The starting design was an 89-residue minibinder directed at a type II toxin-antitoxin system MqsR family toxin from Bacillales, whose sequence here may represent just one domain.

Target sequence: MNLHQNKDVVLWKIILSVILQGRDQVRNASKDEINHFLKRFRKYMHKPHNFRFVRREFDFTMLGLTLVQAKSIVSTLKYTDYYKGPSPDHNGDGTDIWVFGKLIDGEMAYIKLKISNDGLCKCLSFKPAEKPMLLPYKK

Starting design: SDFSIPNETLAQLAQLIAIARRLERNPAVSPAAKAQIRRIFRVYDQLMALVARRRAAGETELADEDDAEEERLFNELLANMTIFGDMLN

In silico complex, binder last:
Amino acid sequence: MNLHQNKDVVLWKIILSVILQGRDQVRNASKDEINHFLKRFRKYMHKPHNFRFVRREFDFTMLGLTLVQAKSIVSTLKYTDYYKGPSPDHNGDGTDIWVFGKLIDGEMAYIKLKISNDGLCKCLSFKPAEKPMLLPYKK
Amino acid sequence: SDFSIPNETLAQLAQLIAIARRLERNPAVSPAAKAQIRRIFRVYDQLMALVARRRAAGETELADEDDAEEERLFNELLANMTIFGDMLN
């Protein structure tokens, strides 16, 4: 009885409710936000030595692609290819991660991009999608 | 496959753990509820160790490892916290 009115019990329920509600919330970036990022990414990625495939999980070869072809595909991404983001890179430098899906010869490619604090364009993932990707702006 | 717990959520989890430590010492909390608190502590310790390892990895490929496991542990922790909250009703 007294425990039901305990301040710590009340606070527990409130904080947990906030976490649960936040976990279930999903928001897509607007078309304008996506296009702004893509324009900025393309501008910087064409500077000399300013684009990297960062991680050893370059599974784009499983899609039958060379590095040059994979970079070319990244440069042609459109807002209709948007899947998720921006999401702060909590494991890295805190800059935003953006995720795209692109159908390549009947296979969906999962593409993860960021622009680091130093302005370097990074492709963190370019691999066959492990699950179906529902692209919010694809007709 | 791209899951990482936000810093704000980690701070909120720490608040819940501080509350759980106080309630563990409260005589009105049943032995069953105290056992549930200890289960919460075990899952929390596992989750924080994984988060710390992944944060230390930065942008290396190690940072991509276990994103599914971080999400699994996070959801397990929240489920156990919900069970504890229900015990207090």

All structures were predicted, and every binding outcome was calculated from them rather than measured.

The binder's three helices gathered around a helix near the target's N terminus. Binder L16, I19, A20, I40, M81 and F84 surrounded target W12, while binder L13, F74 and L78 covered target I19. A second, more polar region involved the target's strands and loops: binder D2 paired with target K84, binder R55 hydrogen-bonded to target H90 and N91, and binder E59 formed salt bridges with target K114 and K122. Each design was made from the running best and compared with it.

## Design 1: F74Y

Binder F74, in the third helix, lay against target I19 and R23. Changing it to tyrosine left predicted binding essentially unchanged. Y74 kept the contact with R23 but lost I19, and its hydroxyl found no evident partner.

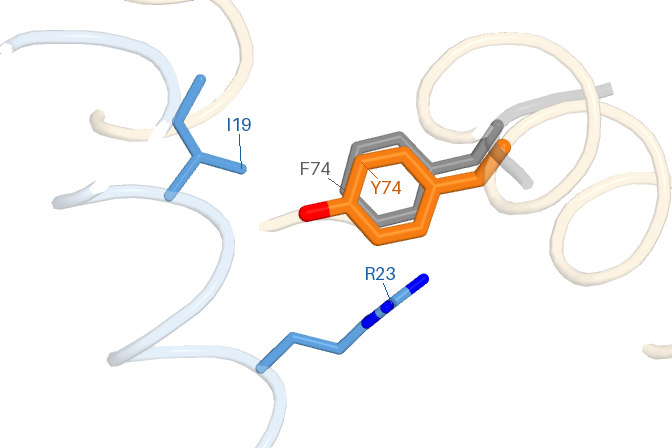
F74Y beside target I19 and R23, with the old side chain gray, the new one orange and target residues blue. Here and below, any dashes link polar atoms that lie close in one sampled model; the description keeps to bonds found in a majority of the models.

## Design 2: P6R

P6, in the binder's N-terminal loop, only grazed target H90. P6R was computed to be neutral. The arginine made fuller contact with H90, and binder R54 reached target N91, but the new charge formed no salt bridge.

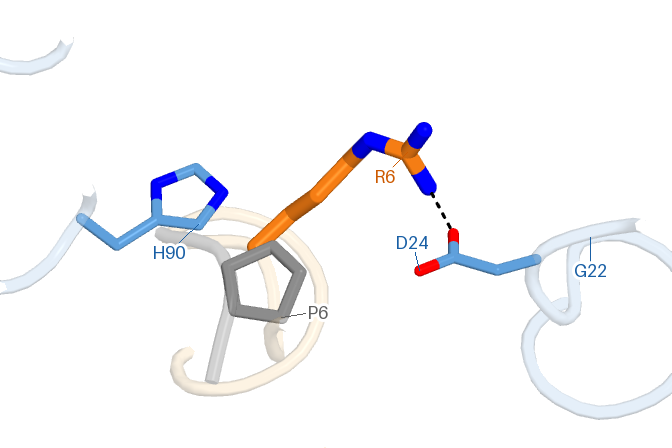
P6R with target G22, D24 and H90.

## Design 3: N89M

The binder's terminal residue, N89, hydrogen-bonded to target K13. Methionine in its place made no appreciable difference to predicted binding. M89 merely brushed K13, suggesting that this exposed hydrogen bond contributed little.

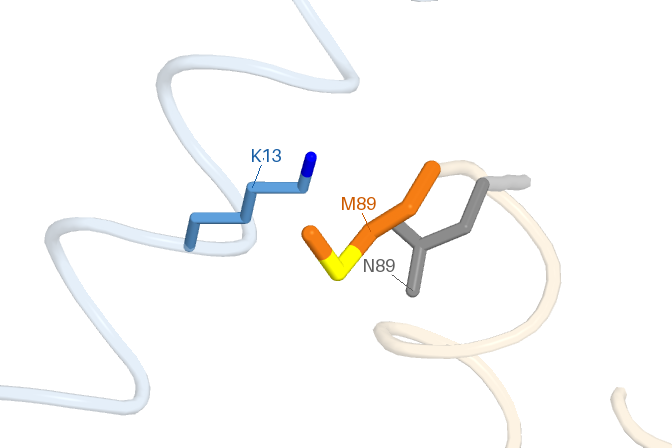
N89M near target K13.

## Design 4: I40M

I40, in the binder's second helix, was part of the cluster around target W12. Predicted binding held steady with I40M. Methionine also rested on the tryptophan, so a branched and a flexible hydrophobic side chain seemed to serve equally well.

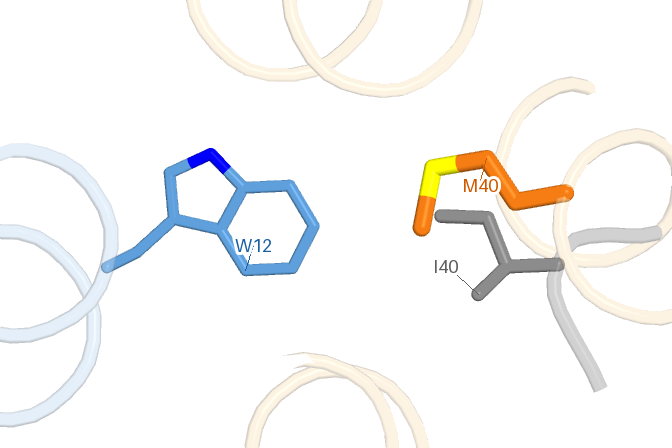
I40M against target W12.

## Design 5: A28P and L88V

Binder A28, in a loop, touched target L3, and L88, at the end of the third helix, touched target V9. Together, A28P and L88V were computed to be neutral. V88 retained V9, whereas P28 only skimmed target M1 and Q5, and binder V29 also left L3. Those contacts with L3 appeared dispensable, or were offset by gains such as binder T9 meeting target I19.

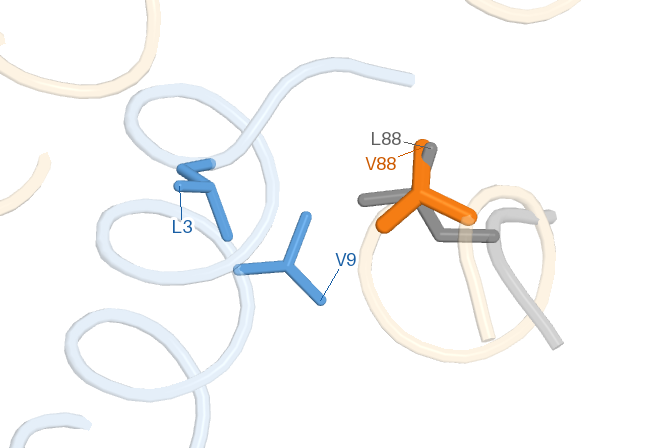
L88V with target L3 and V9.

## Design 6: F84V and N89P

These edits replaced binder F84, which bordered target W12, and N89, the partner of target K13. The pair neither strengthened nor weakened predicted binding. V84 still reached W12, while P89 lay against target L3 and H4 and bonded to K13 through its backbone. An aromatic ring at position 84 was apparently unnecessary in this combination.

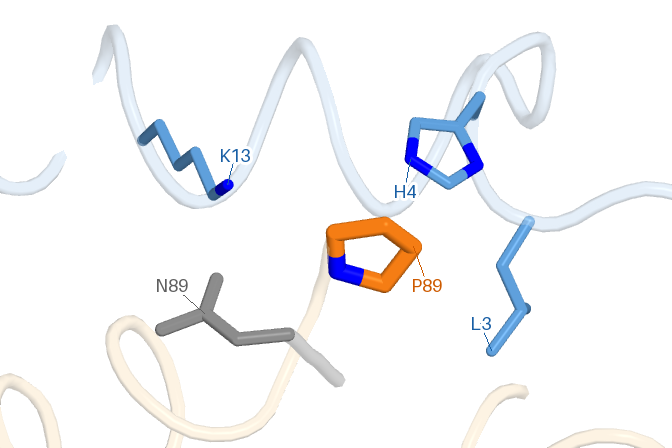
N89P with target L3, H4 and K13.

## Design 7: L88W

Binder L88 had its contact with target V9. Enlarging it to tryptophan was predicted to strengthen binding, and this design became the running best. W88 spanned target L3 and V9, and its backbone hydrogen-bonded to target K13. The broad indole probably covered hydrophobic surface that leucine and valine could not. Contacts also appeared at the binder's other end, where S1 bonded to target K112 and D2 met target S87 and V99.

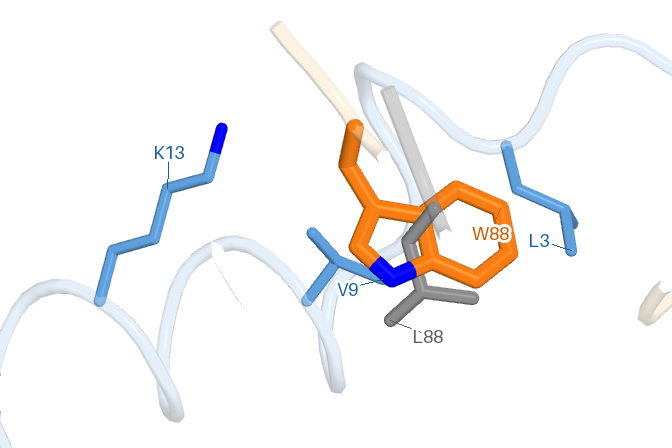
L88W with target L3, V9 and K13.

## Design 8: D67R

In the running best, D67 in the binder's long acidic loop formed a salt bridge with target K112. Reversing its charge was computed to be unfavorable. R67 found no stable partner, and the hydrogen bonds from binder S1 and D2 to target Y110, K112 and S87 disappeared. A positive side chain was probably a poor match for this lysine-rich face.

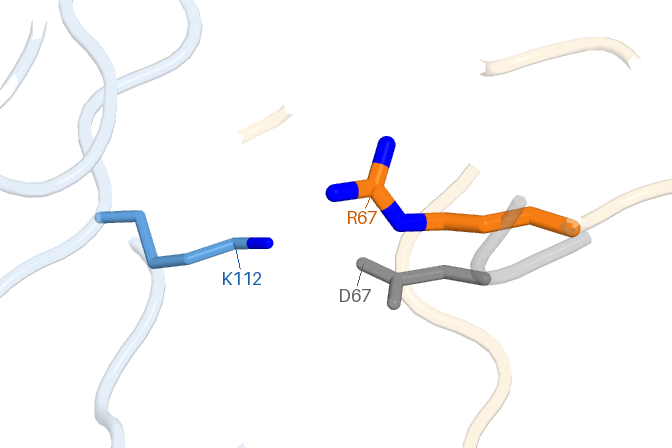
D67R near target K112.

## Design 9: S1W

Binder S1 used its backbone to hydrogen-bond with target Y110 and K112. With tryptophan there, predicted binding stayed about level. W1 kept the Y110 bond and leaned on target K84, while binder D2 switched its salt bridge from K84 to K112. The terminus seemed to exchange one set of contacts for a comparable one.

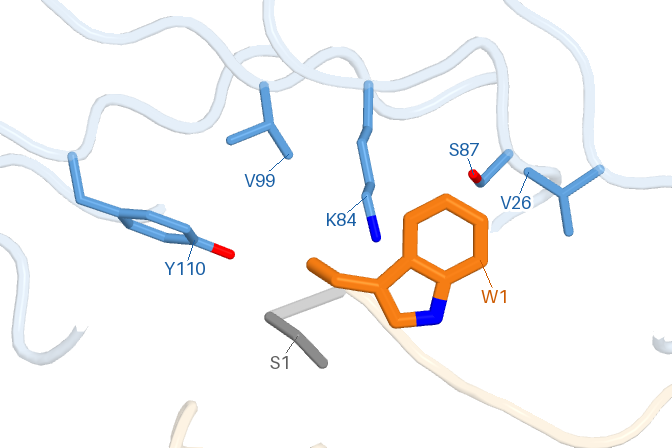
S1W with target V26, K84, S87, V99 and Y110.

## Design 10: N7H

N7, at the start of the binder's first helix, made only marginal contact with target H90. N7H had no clear effect on predicted binding. The histidine remained just as peripheral, which probably explains the indifference.

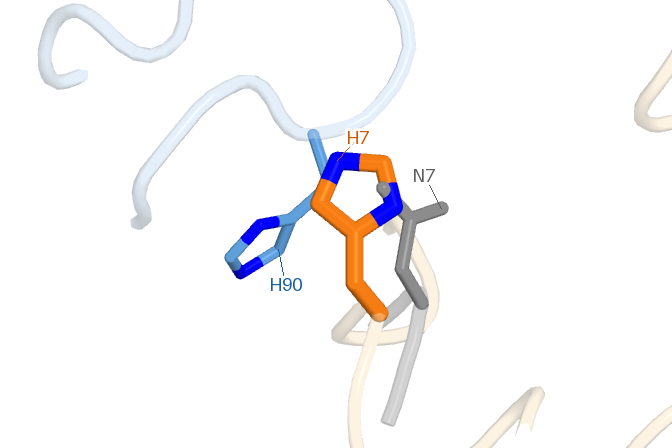
N7H near target H90.

## Design 11: E59D and A68D

In the running best, binder loop residue E59 formed a salt bridge with target K122, while A68 had no lasting target contact. Making both aspartate was predicted to strengthen binding, and both edits were carried forward alongside W88.

D59 bridged to target K114 as well as K122, and D68 paired with target K131. These attractions seemingly outweighed the nearness of D59 to target D89 and D93, and of D68 to target E130, as well as the loss of salt bridges from binder D64. This comparison alone could not divide the credit between the edits.

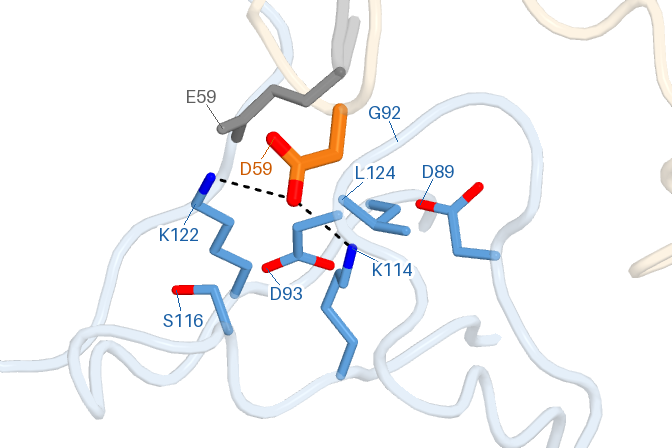
E59D with target D89, G92, D93, K114, S116, K122 and L124.

## Design 12: Q12D and E65L

Binder Q12, in the first helix, lay across target I15 and I19. Binder E65 bonded to target S125 and K127, though it sat near the like-charged target D59. Combining Q12D and E65L was computed to be strongly unfavorable.

D12 held a charge against the same isoleucines, and L65 gave up the polar bonds for a glancing contact with target R56. Binder S4 also lost its hydrogen bonds to the target backbone at P88 and H90. Either burying a carboxylate or removing a salt bridge could have been costly, and the two were not tested separately.

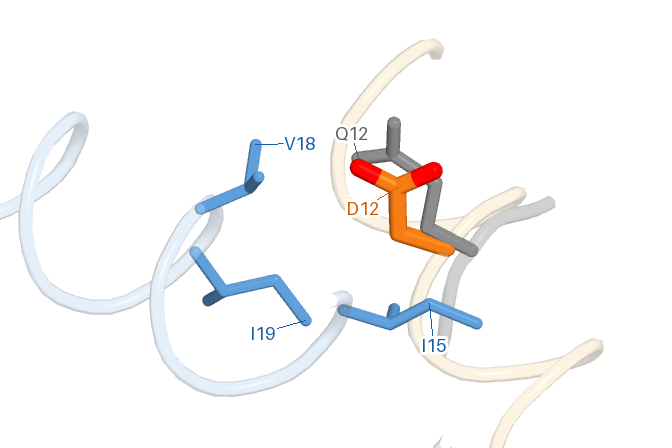
Q12D with target I15, V18 and I19.

## Design 13: R55H

Binder R55, near the end of the second helix, lay along target N91 and hydrogen-bonded to it. Histidine here was predicted to weaken binding. H55 still touched N91 but without the bond, and binder S4 and P6 loosened their hold on target H90. Arginine's reach and hydrogen-bond donors may have helped secure this target loop.

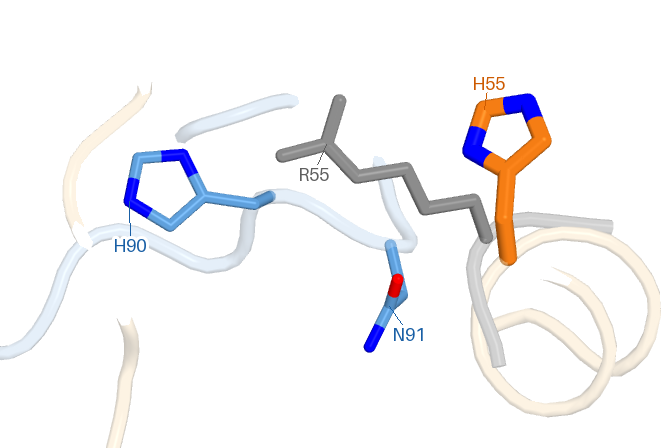
R55H with target H90 and N91.

## Design 14: R55L and D64E

Here leucine replaced binder R55, the hydrogen-bond partner of target N91, and glutamate replaced binder D64, which lightly touched the target's own R55. The combination was computed to be unfavorable. L55 contacted N91 but could not bond to it through its side chain. E64 reached target Y110 and bonded to the backbone of target E130, bringing like charges together. Binder S4 again lost its bonds. The result echoed R55H, although D64E may have contributed.

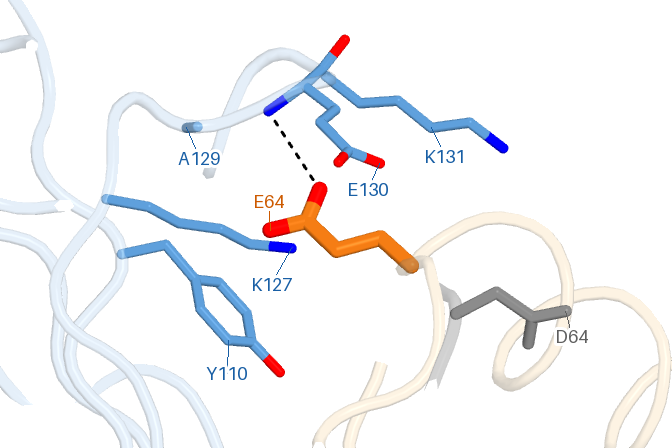
D64E with target Y110, K127, A129, E130 and K131, the old binder laid onto the new pose.

## Design 15: S4L

Binder S4 sat against target H90 and hydrogen-bonded to the backbone of target P88 and H90. S4L was predicted to weaken binding. Leucine retained contact with H90 but had no hydroxyl to offer, and the bond between binder R55 and target N91 vanished too. Binder S4 and R55 therefore seemed to hold the same loop jointly.

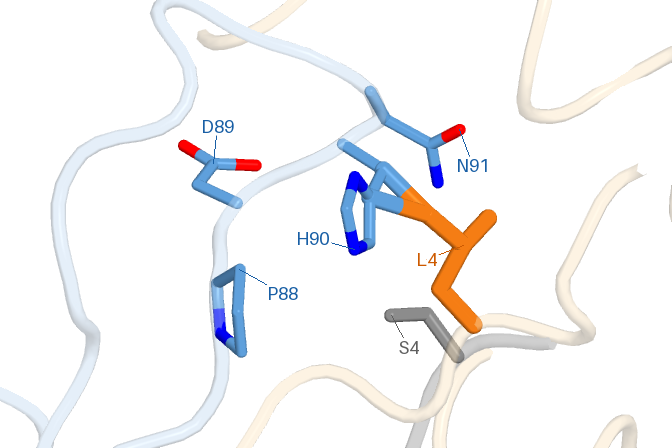
S4L with target P88, D89, H90 and N91.

## Design 16: R55Y and G85I

Binder R55, bonded to target N91, became tyrosine, and G85, a third-helix residue just within reach of target W12 and K13, became isoleucine. Together the edits were predicted to weaken binding greatly. Y55 touched N91 without bonding, and the S4 hydrogen bonds were lost once more. I85 pressed against target W12, K13 and L16. It may have crowded a place where the helices approach closely, but its share of the loss was not isolated.

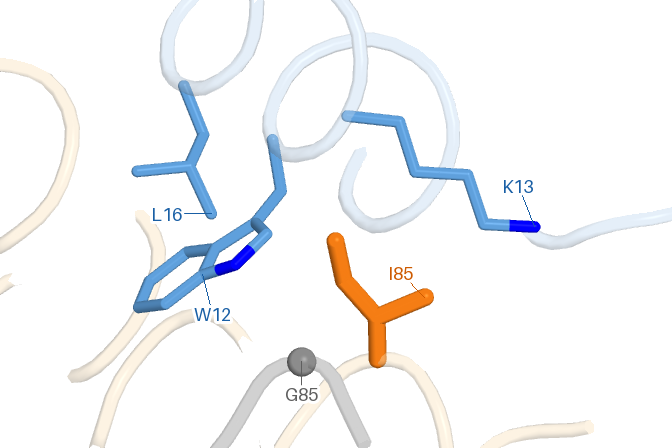
G85I with target W12, K13 and L16.

## Design 17: N75E

N75, in the binder's third helix, hydrogen-bonded to target R23. Glutamate at this position was computed to be favorable, giving a new running best. E75 lay along R23 and formed a salt bridge with it, so charge complementarity was the likely gain. The binder's acidic loop also shifted, with D66 meeting target Y110 and D67 releasing target K112.

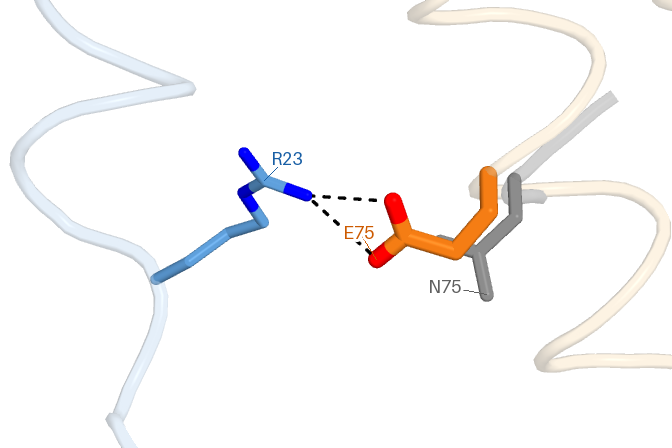
N75E beside target R23.

## Design 18: I19L

Binder I19, in the first helix, nestled against target D8, L11 and W12. Predicted binding was much the same after I19L, and the edit was not kept. Leucine reached the same residues, and binder L23 regained target V9. The site seemed to accept either shape of aliphatic side chain.

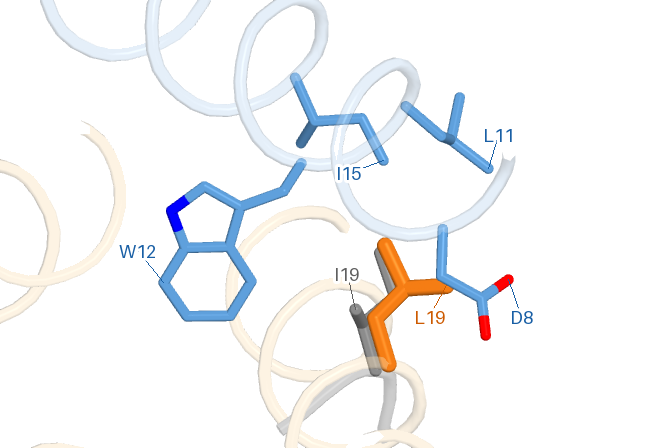
I19L with target D8, L11, W12 and I15.

## Design 19: D59E

Binder D59 formed salt bridges with target K114 and K122. Restoring the original glutamate was computed to be strongly unfavorable. E59 kept K122 and touched target V54 but lost K114, while the bonds from binder S4 to target H90 and from binder R55 to target N91 broke. With the charge unchanged, length probably mattered: the shorter aspartate may have seated this loop in a way that supported neighboring contacts. This strengthened the case for E59D in design 11, without establishing what A68D added.

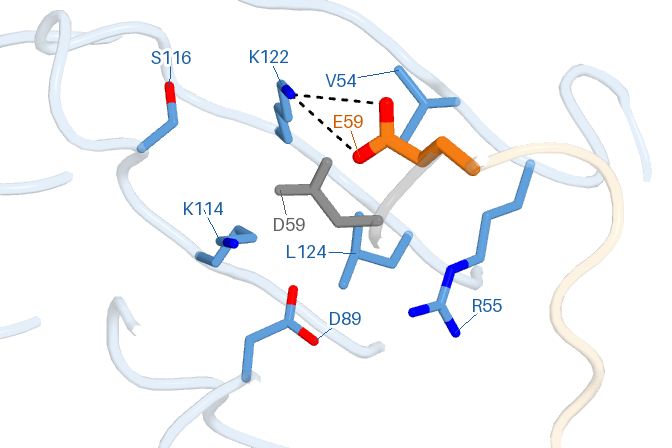
D59E with target V54, R55, D89, K114, S116, K122 and L124.

## The resulting design

The best design overall was design 17, carrying E59D, A68D, N75E and L88W. It was predicted to bind far more strongly than the start, and its interface was modelled with confidence.

Final sequence: SDFSIPNETLAQLAQLIAIARRLERNPAVSPAAKAQIRRIFRVYDQLMALVARRRAAGDTELADEDDDEEERLFEELLANMTIFGDMWN

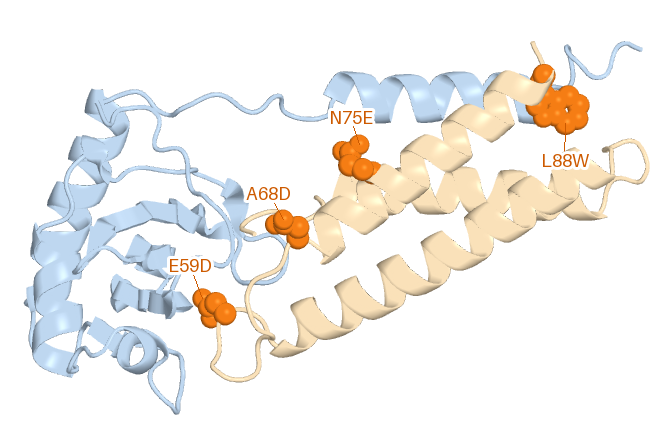
The whole final complex, with the target pale blue, the binder pale orange and side chains that differ from the start as orange spheres.

## What the target wants

The predictions favored a hydrophobic cradle around target W12, I15, L16 and I19, built from binder positions including 13, 16, 19, 40, 78, 81 and 84. The hydrophobic swaps tried at 19, 40 and 84 were tolerated without gain, whereas a large aromatic at 88, covering target L3 and V9, was favorable.

Around that core, they favored glutamate at binder position 75 for target R23, and an acidic loop facing target K112, K114, K122, K127 and K131, with aspartate rather than glutamate at 59. They also favored serine at binder position 4 and arginine at 55 to hydrogen-bond with the target's P88 to N91 segment. The bond from binder S4 to target H90 was missing in every unfavorable design after design 11.

The predictions argued against a positive charge at binder position 67, leucine at 4 and replacement of arginine at 55. A carboxylate at 12, a hydrophobe at 65 and bulk at 85 were also suspect, although each was tried only alongside another edit.